# Side-chain substitutions in an antibody Fv against a GST N-terminal domain protein

The target is a bacterial GST N-terminal domain-containing protein.

Target sequence: MATDHELVLYVMTGCPYCIKVKRFLADNGATIPERNISTDSDAEQTLIAVGGKRQVPCLFIDGKPLYESSDIIAWVQENLL

Starting Fv, numbered sequentially along each chain: VH: QVQLQESGPGLVKPSETLSLTCTVSGFIIEISDIHWVRQAPGKGLEWLGVIVGIVPTMYNTPFTSRLTISVDTSKNQFSLKLSSVTAADTAVYYCAREDERYFDHWGQGTLVTVSS VL: EIVLTQSPDFQSVTPKEKVTITCRASQSVGIDLHWYQQKPDQSPKLLIKHADELESGIPSRFSGSGSGTDFTLTINSLEAEDAATYYCQQHNGSGTTFGQGTKLEIK

In silico complex, binder last:
Amino acid sequence: MATDHELVLYVMTGCPYCIKVKRFLADNGATIPERNISTDSDAEQTLIAVGGKRQVPCLFIDGKPLYESSDIIAWVQENLL
Amino acid sequence: QVQLQESGPGLVKPSETLSLTCTVSGFIIEISDIHWVRQAPGKGLEWLGVIVGIVPTMYNTPFTSRLTISVDTSKNQFSLKLSSVTAADTAVYYCAREDERYFDHWGQGTLVTVSS
Amino acid sequence: EIVLTQSPDFQSVTPKEKVTITCRASQSVGIDLHWYQQKPDQSPKLLIKHADELESGIPSRFSGSGSGTDFTLTINSLEAEDAATYYCQQHNGSGTTFGQGTKLEIK
């Protein structure tokens, strides 16, 4: 999907709130690149340093963090769908 | 208006399965996160688990082998099943809705007594 | 698992006094620490969310503070109706835990 935003979704293995967001994306035909902090320590460091806390899911929108699965879903509905 | 209400049998015999229903209204259940919490008489609150939307469940570690949380969206009902109960499972059971890591709405609670 | 330890377990208090209850987390929870009031035979009621945000409809005599591991609930002029048990709660996306509770009684 072509978009005016650079998007990256930070996730963790086994996170049910991450699965909630990913299922929403799949159900609506959207795809966002992921970084998994369970397997990528650089992603974990970036999430903490730039995002401000070790919490997933977190959607980076043009390098700015958006936390909370419900807020991420709302943003995607308003801006990509 | 957001409402949650627990219901169940009240009395369950040891070794049997405890089954509870949480009937909800006033919000979209498919995107809501519903937790179960219990409180033994005179004791504190103990988290049991959550169902995240209609997707996966997560259970408190001591309960992973005995606990099932599910949802029936057509009936606006969440269910809890706890197998192989003992007297230690006697408690008031609550369902609660999560909003941003806290529980903004709670059911009234239902007492389940495990006794012969 | 993150353990939340409250202090004190029990306190007998006089109306109009300032009451302070603490909650200590075994690991940092950032600001994701929430407070509930529970009166006898009632469900818990949310008081404070995200460490210091007062829930709508809760009297301004209640306030919260802290971040990381040390958190405080304050009742700035106790009223008789505030006799209850108070719980702190955290939820880090991997599970939820509650403090053991602090019971307040009126002298």

All structures and binding effects described here come from computation, not measurement.

## 1. Heavy-chain M58Q and light-chain G30E

The predicted verdict on the mutant combining heavy-chain M58Q and light-chain G30E is impaired binding. A methionine in CDR-H2 becomes a polar amide, and a glycine in CDR-L1 gains an acidic side chain. Neither this mutant nor the starting design can be placed reliably on the target, so contacts offer no explanation. The starting design remains the template for further substitutions.

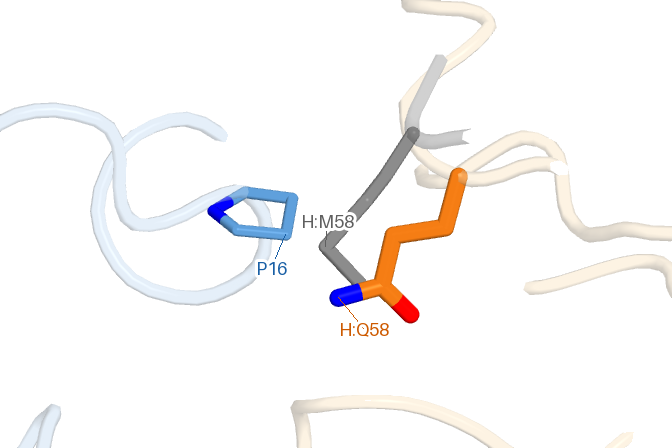
Heavy-chain M58Q is shown with target P16, with the old side chain gray, the new one orange and the target residue blue. Only one of the repeated predictions is pictured each time, with dashes for its possible hydrogen bonds; the description keeps to bonds found in a majority of the models.

## 2. Heavy-chain M58Q and R101G

Introduced together, heavy-chain M58Q and R101G are a predicted setback for binding. The second substitution removes a positive charge from CDR-H3 and may make the loop more flexible. The binding mode is still uncertain, and neither substitution can be blamed alone.

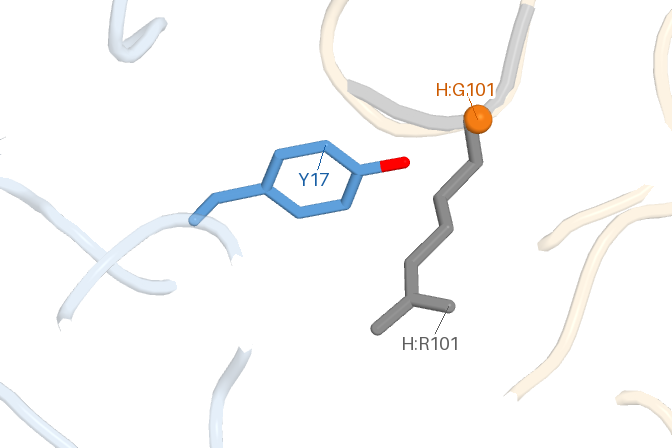
Heavy-chain R101G is shown with target Y17, with the old binder laid onto the new pose.

## 3. Heavy-chain V55M and E98Y

With heavy-chain V55M and E98Y, the Fv is computed to bind worse than the template. Both side chains grow, one in CDR-H2 and one in CDR-H3, and the latter loses its charge. Without a dependable model of either complex, the effects of size and charge cannot be separated.

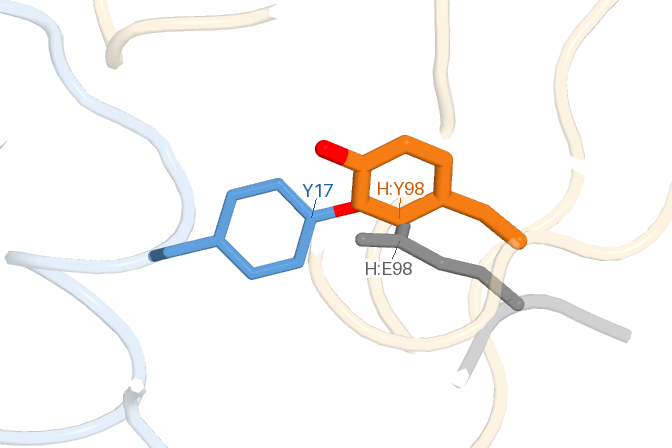
Heavy-chain E98Y is shown with target Y17.

## 4. Heavy-chain M58Q

Heavy-chain M58Q alone is predicted to bind more loosely than the template. Glutamine roughly preserves the length of methionine but is more polar. Although no trustworthy contacts explain the loss, it suggests that this substitution contributes to the setbacks of mutants 1 and 2.

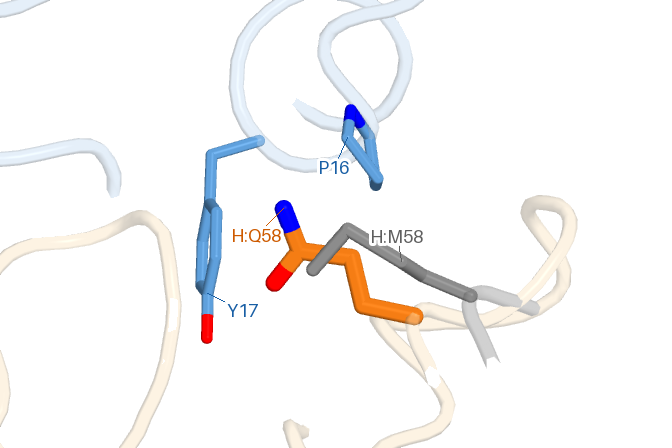
Heavy-chain M58Q is shown with target P16 and Y17.

## 5. Heavy-chain E98L

Predicted affinity after heavy-chain E98L is reduced. Leucine replaces the CDR-H3 carboxylate with hydrocarbon, which can neither pair with a charge nor accept a hydrogen bond. The glutamate therefore seems useful, though the unsettled binding mode identifies no partner for it. The starting design is still the template.

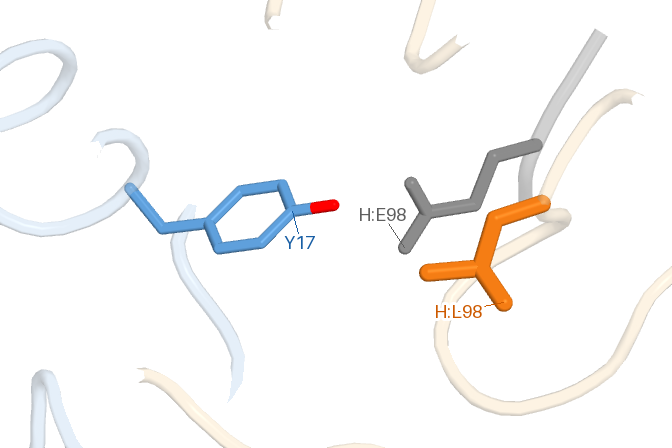
Heavy-chain E98L is shown with target Y17.

## 6. Heavy-chain E100K

For heavy-chain E100K, the computed verdict is a greatly improved binder. The Fv now takes a well-defined position, in which the new CDR-H3 lysine lies against target E68 and D71 and forms a salt bridge with D71.

A glutamate in the same place would face these acidic residues with a negative charge of its own, so the reversal plausibly turns repulsion into attraction. This mutant becomes the template.

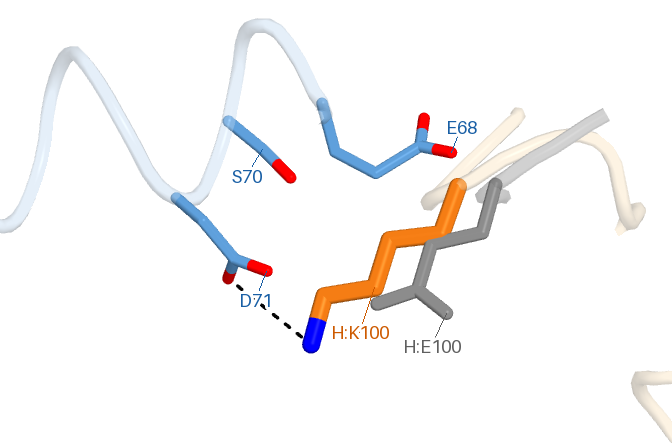
Heavy-chain E100K is shown with target E68, S70 and D71.

## 7. Heavy-chain D33E and light-chain D32N

Introduced into the new template, heavy-chain D33E and light-chain D32N set predicted binding back. In CDR-H1, the longer glutamate keeps the aspartate's packing against target Y17 and K20 and its salt bridge to K20. In CDR-L1, asparagine removes a negative charge near target E68 and only grazes target Q55.

These local changes look harmless, but heavy-chain D99 loses its hydrogen bond to target S70, and heavy-chain K100 loses its packing against target D71. Those losses may outweigh any relief of repulsion, though which substitution causes them is unknown.

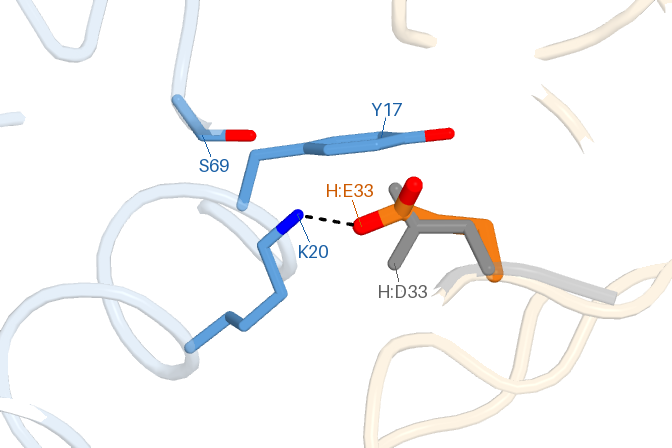
Heavy-chain D33E is shown with target Y17, K20 and S69.

## 8. Heavy-chain V52E

With heavy-chain V52E, the Fv is modelled to bind far worse. The template's CDR-H2 valine nestles against target P16, Y17 and K20, whereas the mutant has no reliable placement. The nearby lysine might seem to invite an acid, but burying a carboxylate against proline and tyrosine rings probably costs more than an ion pair could repay.

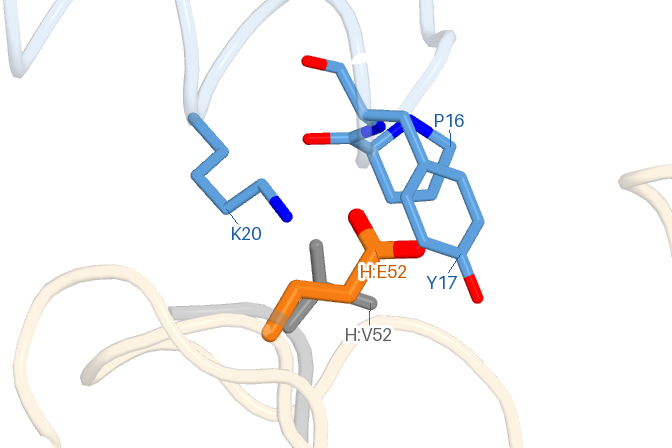
Heavy-chain V52E is shown with target P16, Y17 and K20, with the mutant laid onto the template's pose.

## 9. Heavy-chain D33L

Heavy-chain D33L is expected to give a far looser complex than the template. The aspartate rests against target Y17 and K20 and pairs with the lysine's charge; with leucine, a defined binding mode disappears. Leucine offers packing surface but no salt bridge, which suggests that the charge matters here, although its greater bulk may also interfere.

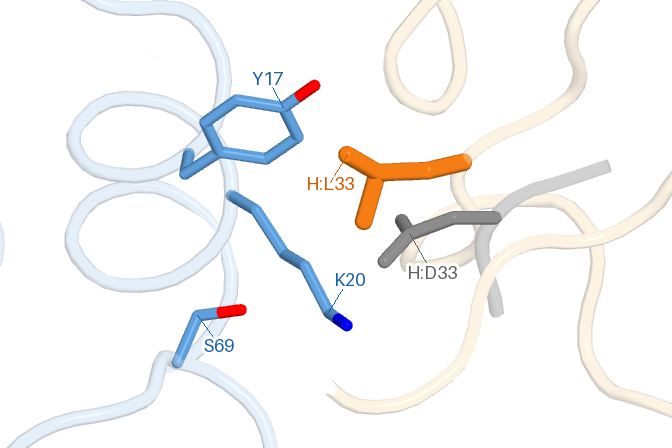
Heavy-chain D33L is shown with target Y17, K20 and S69.

## 10. Heavy-chain I31L

Computed affinity falls after heavy-chain I31L. In CDR-H1, isoleucine contacts target I73, while leucine reaches both I73 and F24. Elsewhere, however, heavy-chain K100 no longer packs against target D71. Moving the side-chain branch may subtly reseat the Fv, so that a local hydrophobic gain comes at the expense of CDR-H3.

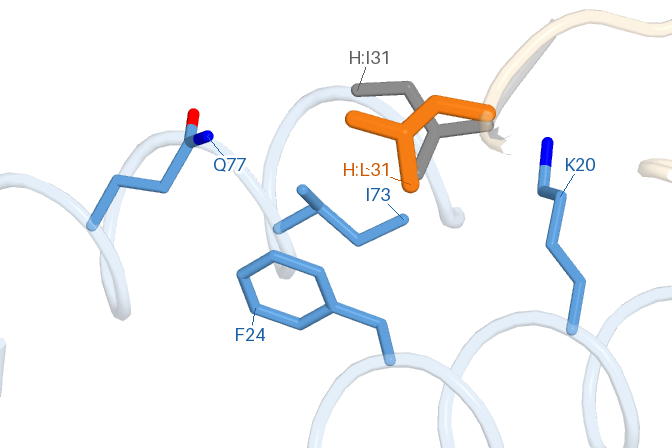
Heavy-chain I31L is shown with target K20, F24, I73 and Q77.

## 11. Heavy-chain I31N and V55T

The prediction for heavy-chain I31N with V55T is an impaired binder. Where isoleucine sits against target I73, asparagine merely brushes K20, F24 and I73. In CDR-H2, threonine gives up valine's packing against target R23 and finds no lasting partner. The hydrogen bond from heavy-chain D99 to target S70 also goes.

Both substitutions add polarity with little change in size. Weaker hydrophobic packing is thus a likely cause, but their separate shares are unknown.

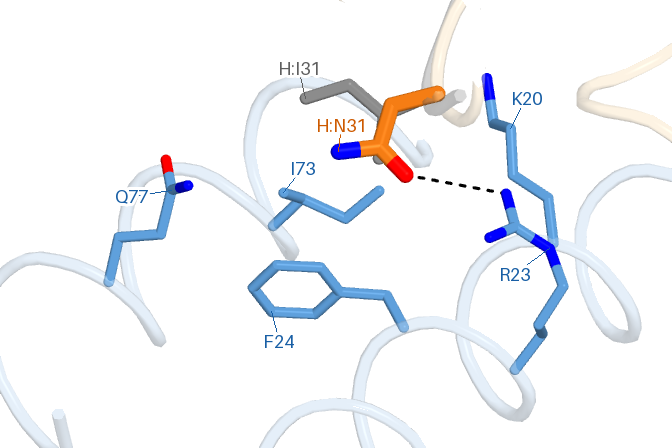
Heavy-chain I31N is shown with target K20, R23, F24, I73 and Q77.

## 12. Heavy-chain D33H and R101Y

Together, heavy-chain D33H and R101Y are a large setback for predicted binding. Histidine stays against target Y17 but replaces the salt bridge to target K20 with a hydrogen bond. Tyrosine forfeits arginine's salt bridge to target E68, instead lying against target Y17, Q55 and E68 and hydrogen bonding to the backbone of target V56.

The Fv shifts. Heavy-chain H35 gains a hydrogen bond to target Y17, and light-chain D32 gains packing and a salt bridge with target K53. Meanwhile, heavy-chain I31 and K100 lose their packing against target I73 and D71, respectively, and heavy-chain D99 loses its bond to target S70. The new contacts apparently cannot make up for the original charge pairs and fit.

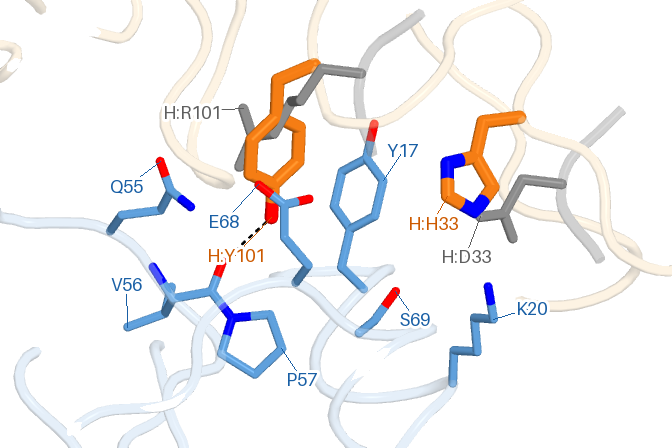
Heavy-chain D33H and R101Y are shown with target residues including Y17, K20, Q55, V56 and E68.

## 13. Heavy-chain P56A and K100H

With heavy-chain P56A and K100H, the Fv is predicted to bind better. In CDR-H2, alanine retains proline's packing against target P16 and I19, and neighbouring heavy-chain V55 now reaches I19 too. Histidine, like lysine, lies against target E68 and D71, but engages D71 through a hydrogen bond in place of the salt bridge. Heavy-chain D99 loses its bond to target S70.

Removing proline may let the loop settle closer, or histidine may fit the acidic patch better; neither effect is isolated. This mutant becomes the template, carrying both substitutions forward.

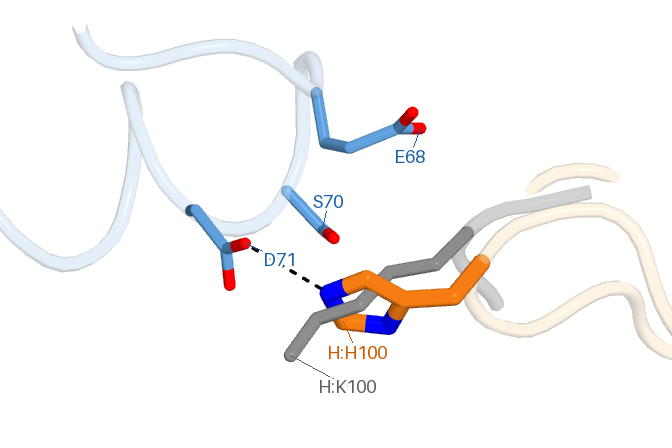
Heavy-chain K100H is shown with target E68, S70 and D71.

## 14. Heavy-chain M58Q

In predicted binding, heavy-chain M58Q is about indistinguishable from the current template. Methionine and glutamine both rest against target P16, so a side chain of similar length appears sufficient here. The same substitution is unfavorable in the starting design, showing that an effect can depend on the surrounding sequence. The template keeps methionine.

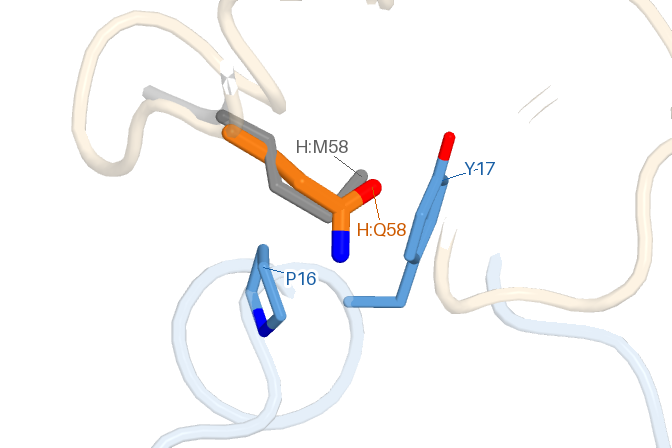
Heavy-chain M58Q is shown with target P16 and Y17.

## 15. Heavy-chain G53L

Modelled affinity after heavy-chain G53L is sharply reduced. This CDR-H2 glycine makes only glancing contact with target K20, yet the leucine mutant cannot be positioned with confidence. There may be no room for a large side chain, or the loop may need a backbone conformation that favors glycine.

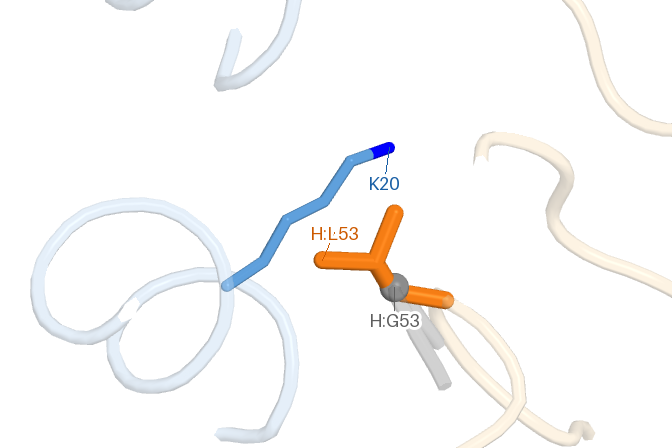
Heavy-chain G53L is shown with target K20.

## 16. Heavy-chain E98I and light-chain G93V

The computed verdict on heavy-chain E98I with light-chain G93V is impaired binding. The glutamate packs against and hydrogen bonds to target Y17, whereas isoleucine makes no persistent target contact. In CDR-L3, valine turns glycine's faint touch on Y17 into packing. However, heavy-chain D33 loses its packing against target Y17 and K20, as does heavy-chain H100 against target E68.

Added hydrocarbon seems a poor exchange for the tyrosine's polar partner. That reading agrees with mutant 5, although the valine may also contribute. The template is unchanged.

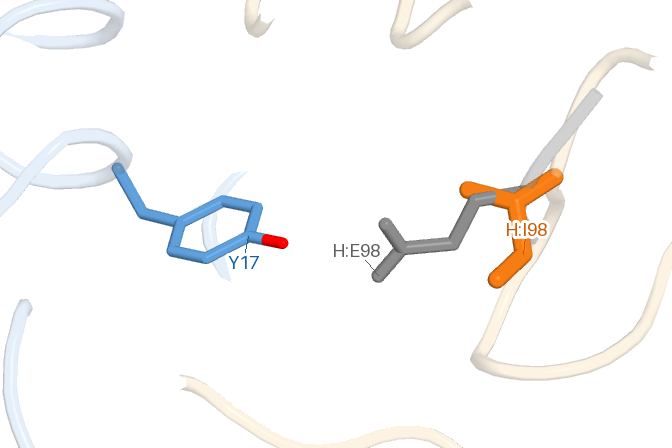
Heavy-chain E98I is shown with target Y17.

## The resulting design and the target's preferences

The best design is mutant 13, which differs from the start by heavy-chain P56A and E100H. It has a confidently modelled interface and is predicted to bind far better than the starting Fv.

Final sequence: VH: QVQLQESGPGLVKPSETLSLTCTVSGFIIEISDIHWVRQAPGKGLEWLGVIVGIVATMYNTPFTSRLTISVDTSKNQFSLKLSSVTAADTAVYYCAREDHRYFDHWGQGTLVTVSS VL: EIVLTQSPDFQSVTPKEKVTITCRASQSVGIDLHWYQQKPDQSPKLLIKHADELESGIPSRFSGSGSGTDFTLTINSLEAEDAATYYCQQHNGSGTTFGQGTKLEIK

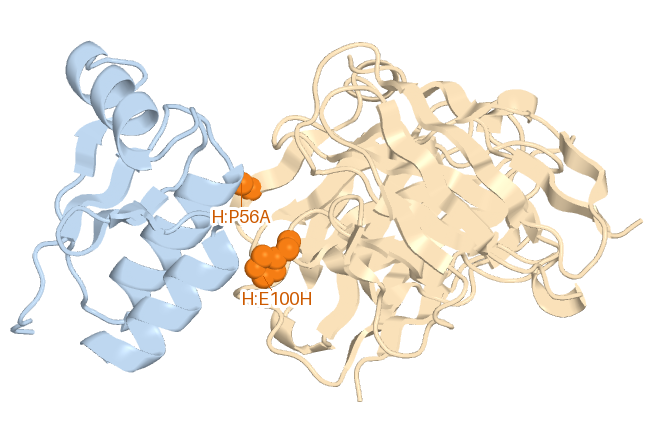
The whole final complex is shown with the target pale blue, the binder pale orange and the side chains that differ from the start as orange spheres.

The predictions favor a binder that complements the target's charges. Target E68 and D71 suit a hydrogen-bond donor at heavy-chain 100, either lysine or, in the alanine-containing design, histidine, with heavy-chain R101 pairing with E68. Target K20 suits a short acid, heavy-chain D33. Target Y17 takes both packing and hydrogen bonds from heavy-chain E98 and light-chain H91.

Around these polar contacts, compact hydrophobic side chains are favored. Heavy-chain I31 covers target F24 and I73, while heavy-chain V52, V55 and A56 fit along the target helix bearing P16, Y17, I19, K20 and R23. Heavy-chain 53 is best left as glycine, and heavy-chain 58 accepts methionine or glutamine in the final setting.

The predictions argue against acids at heavy-chain 52 or 100, removal of the carboxylates at heavy-chain 33 or 98, bulk at heavy-chain 53, and making heavy-chain 31 and 55 polar together. They also favor judging each new contact by what it displaces elsewhere in the interface.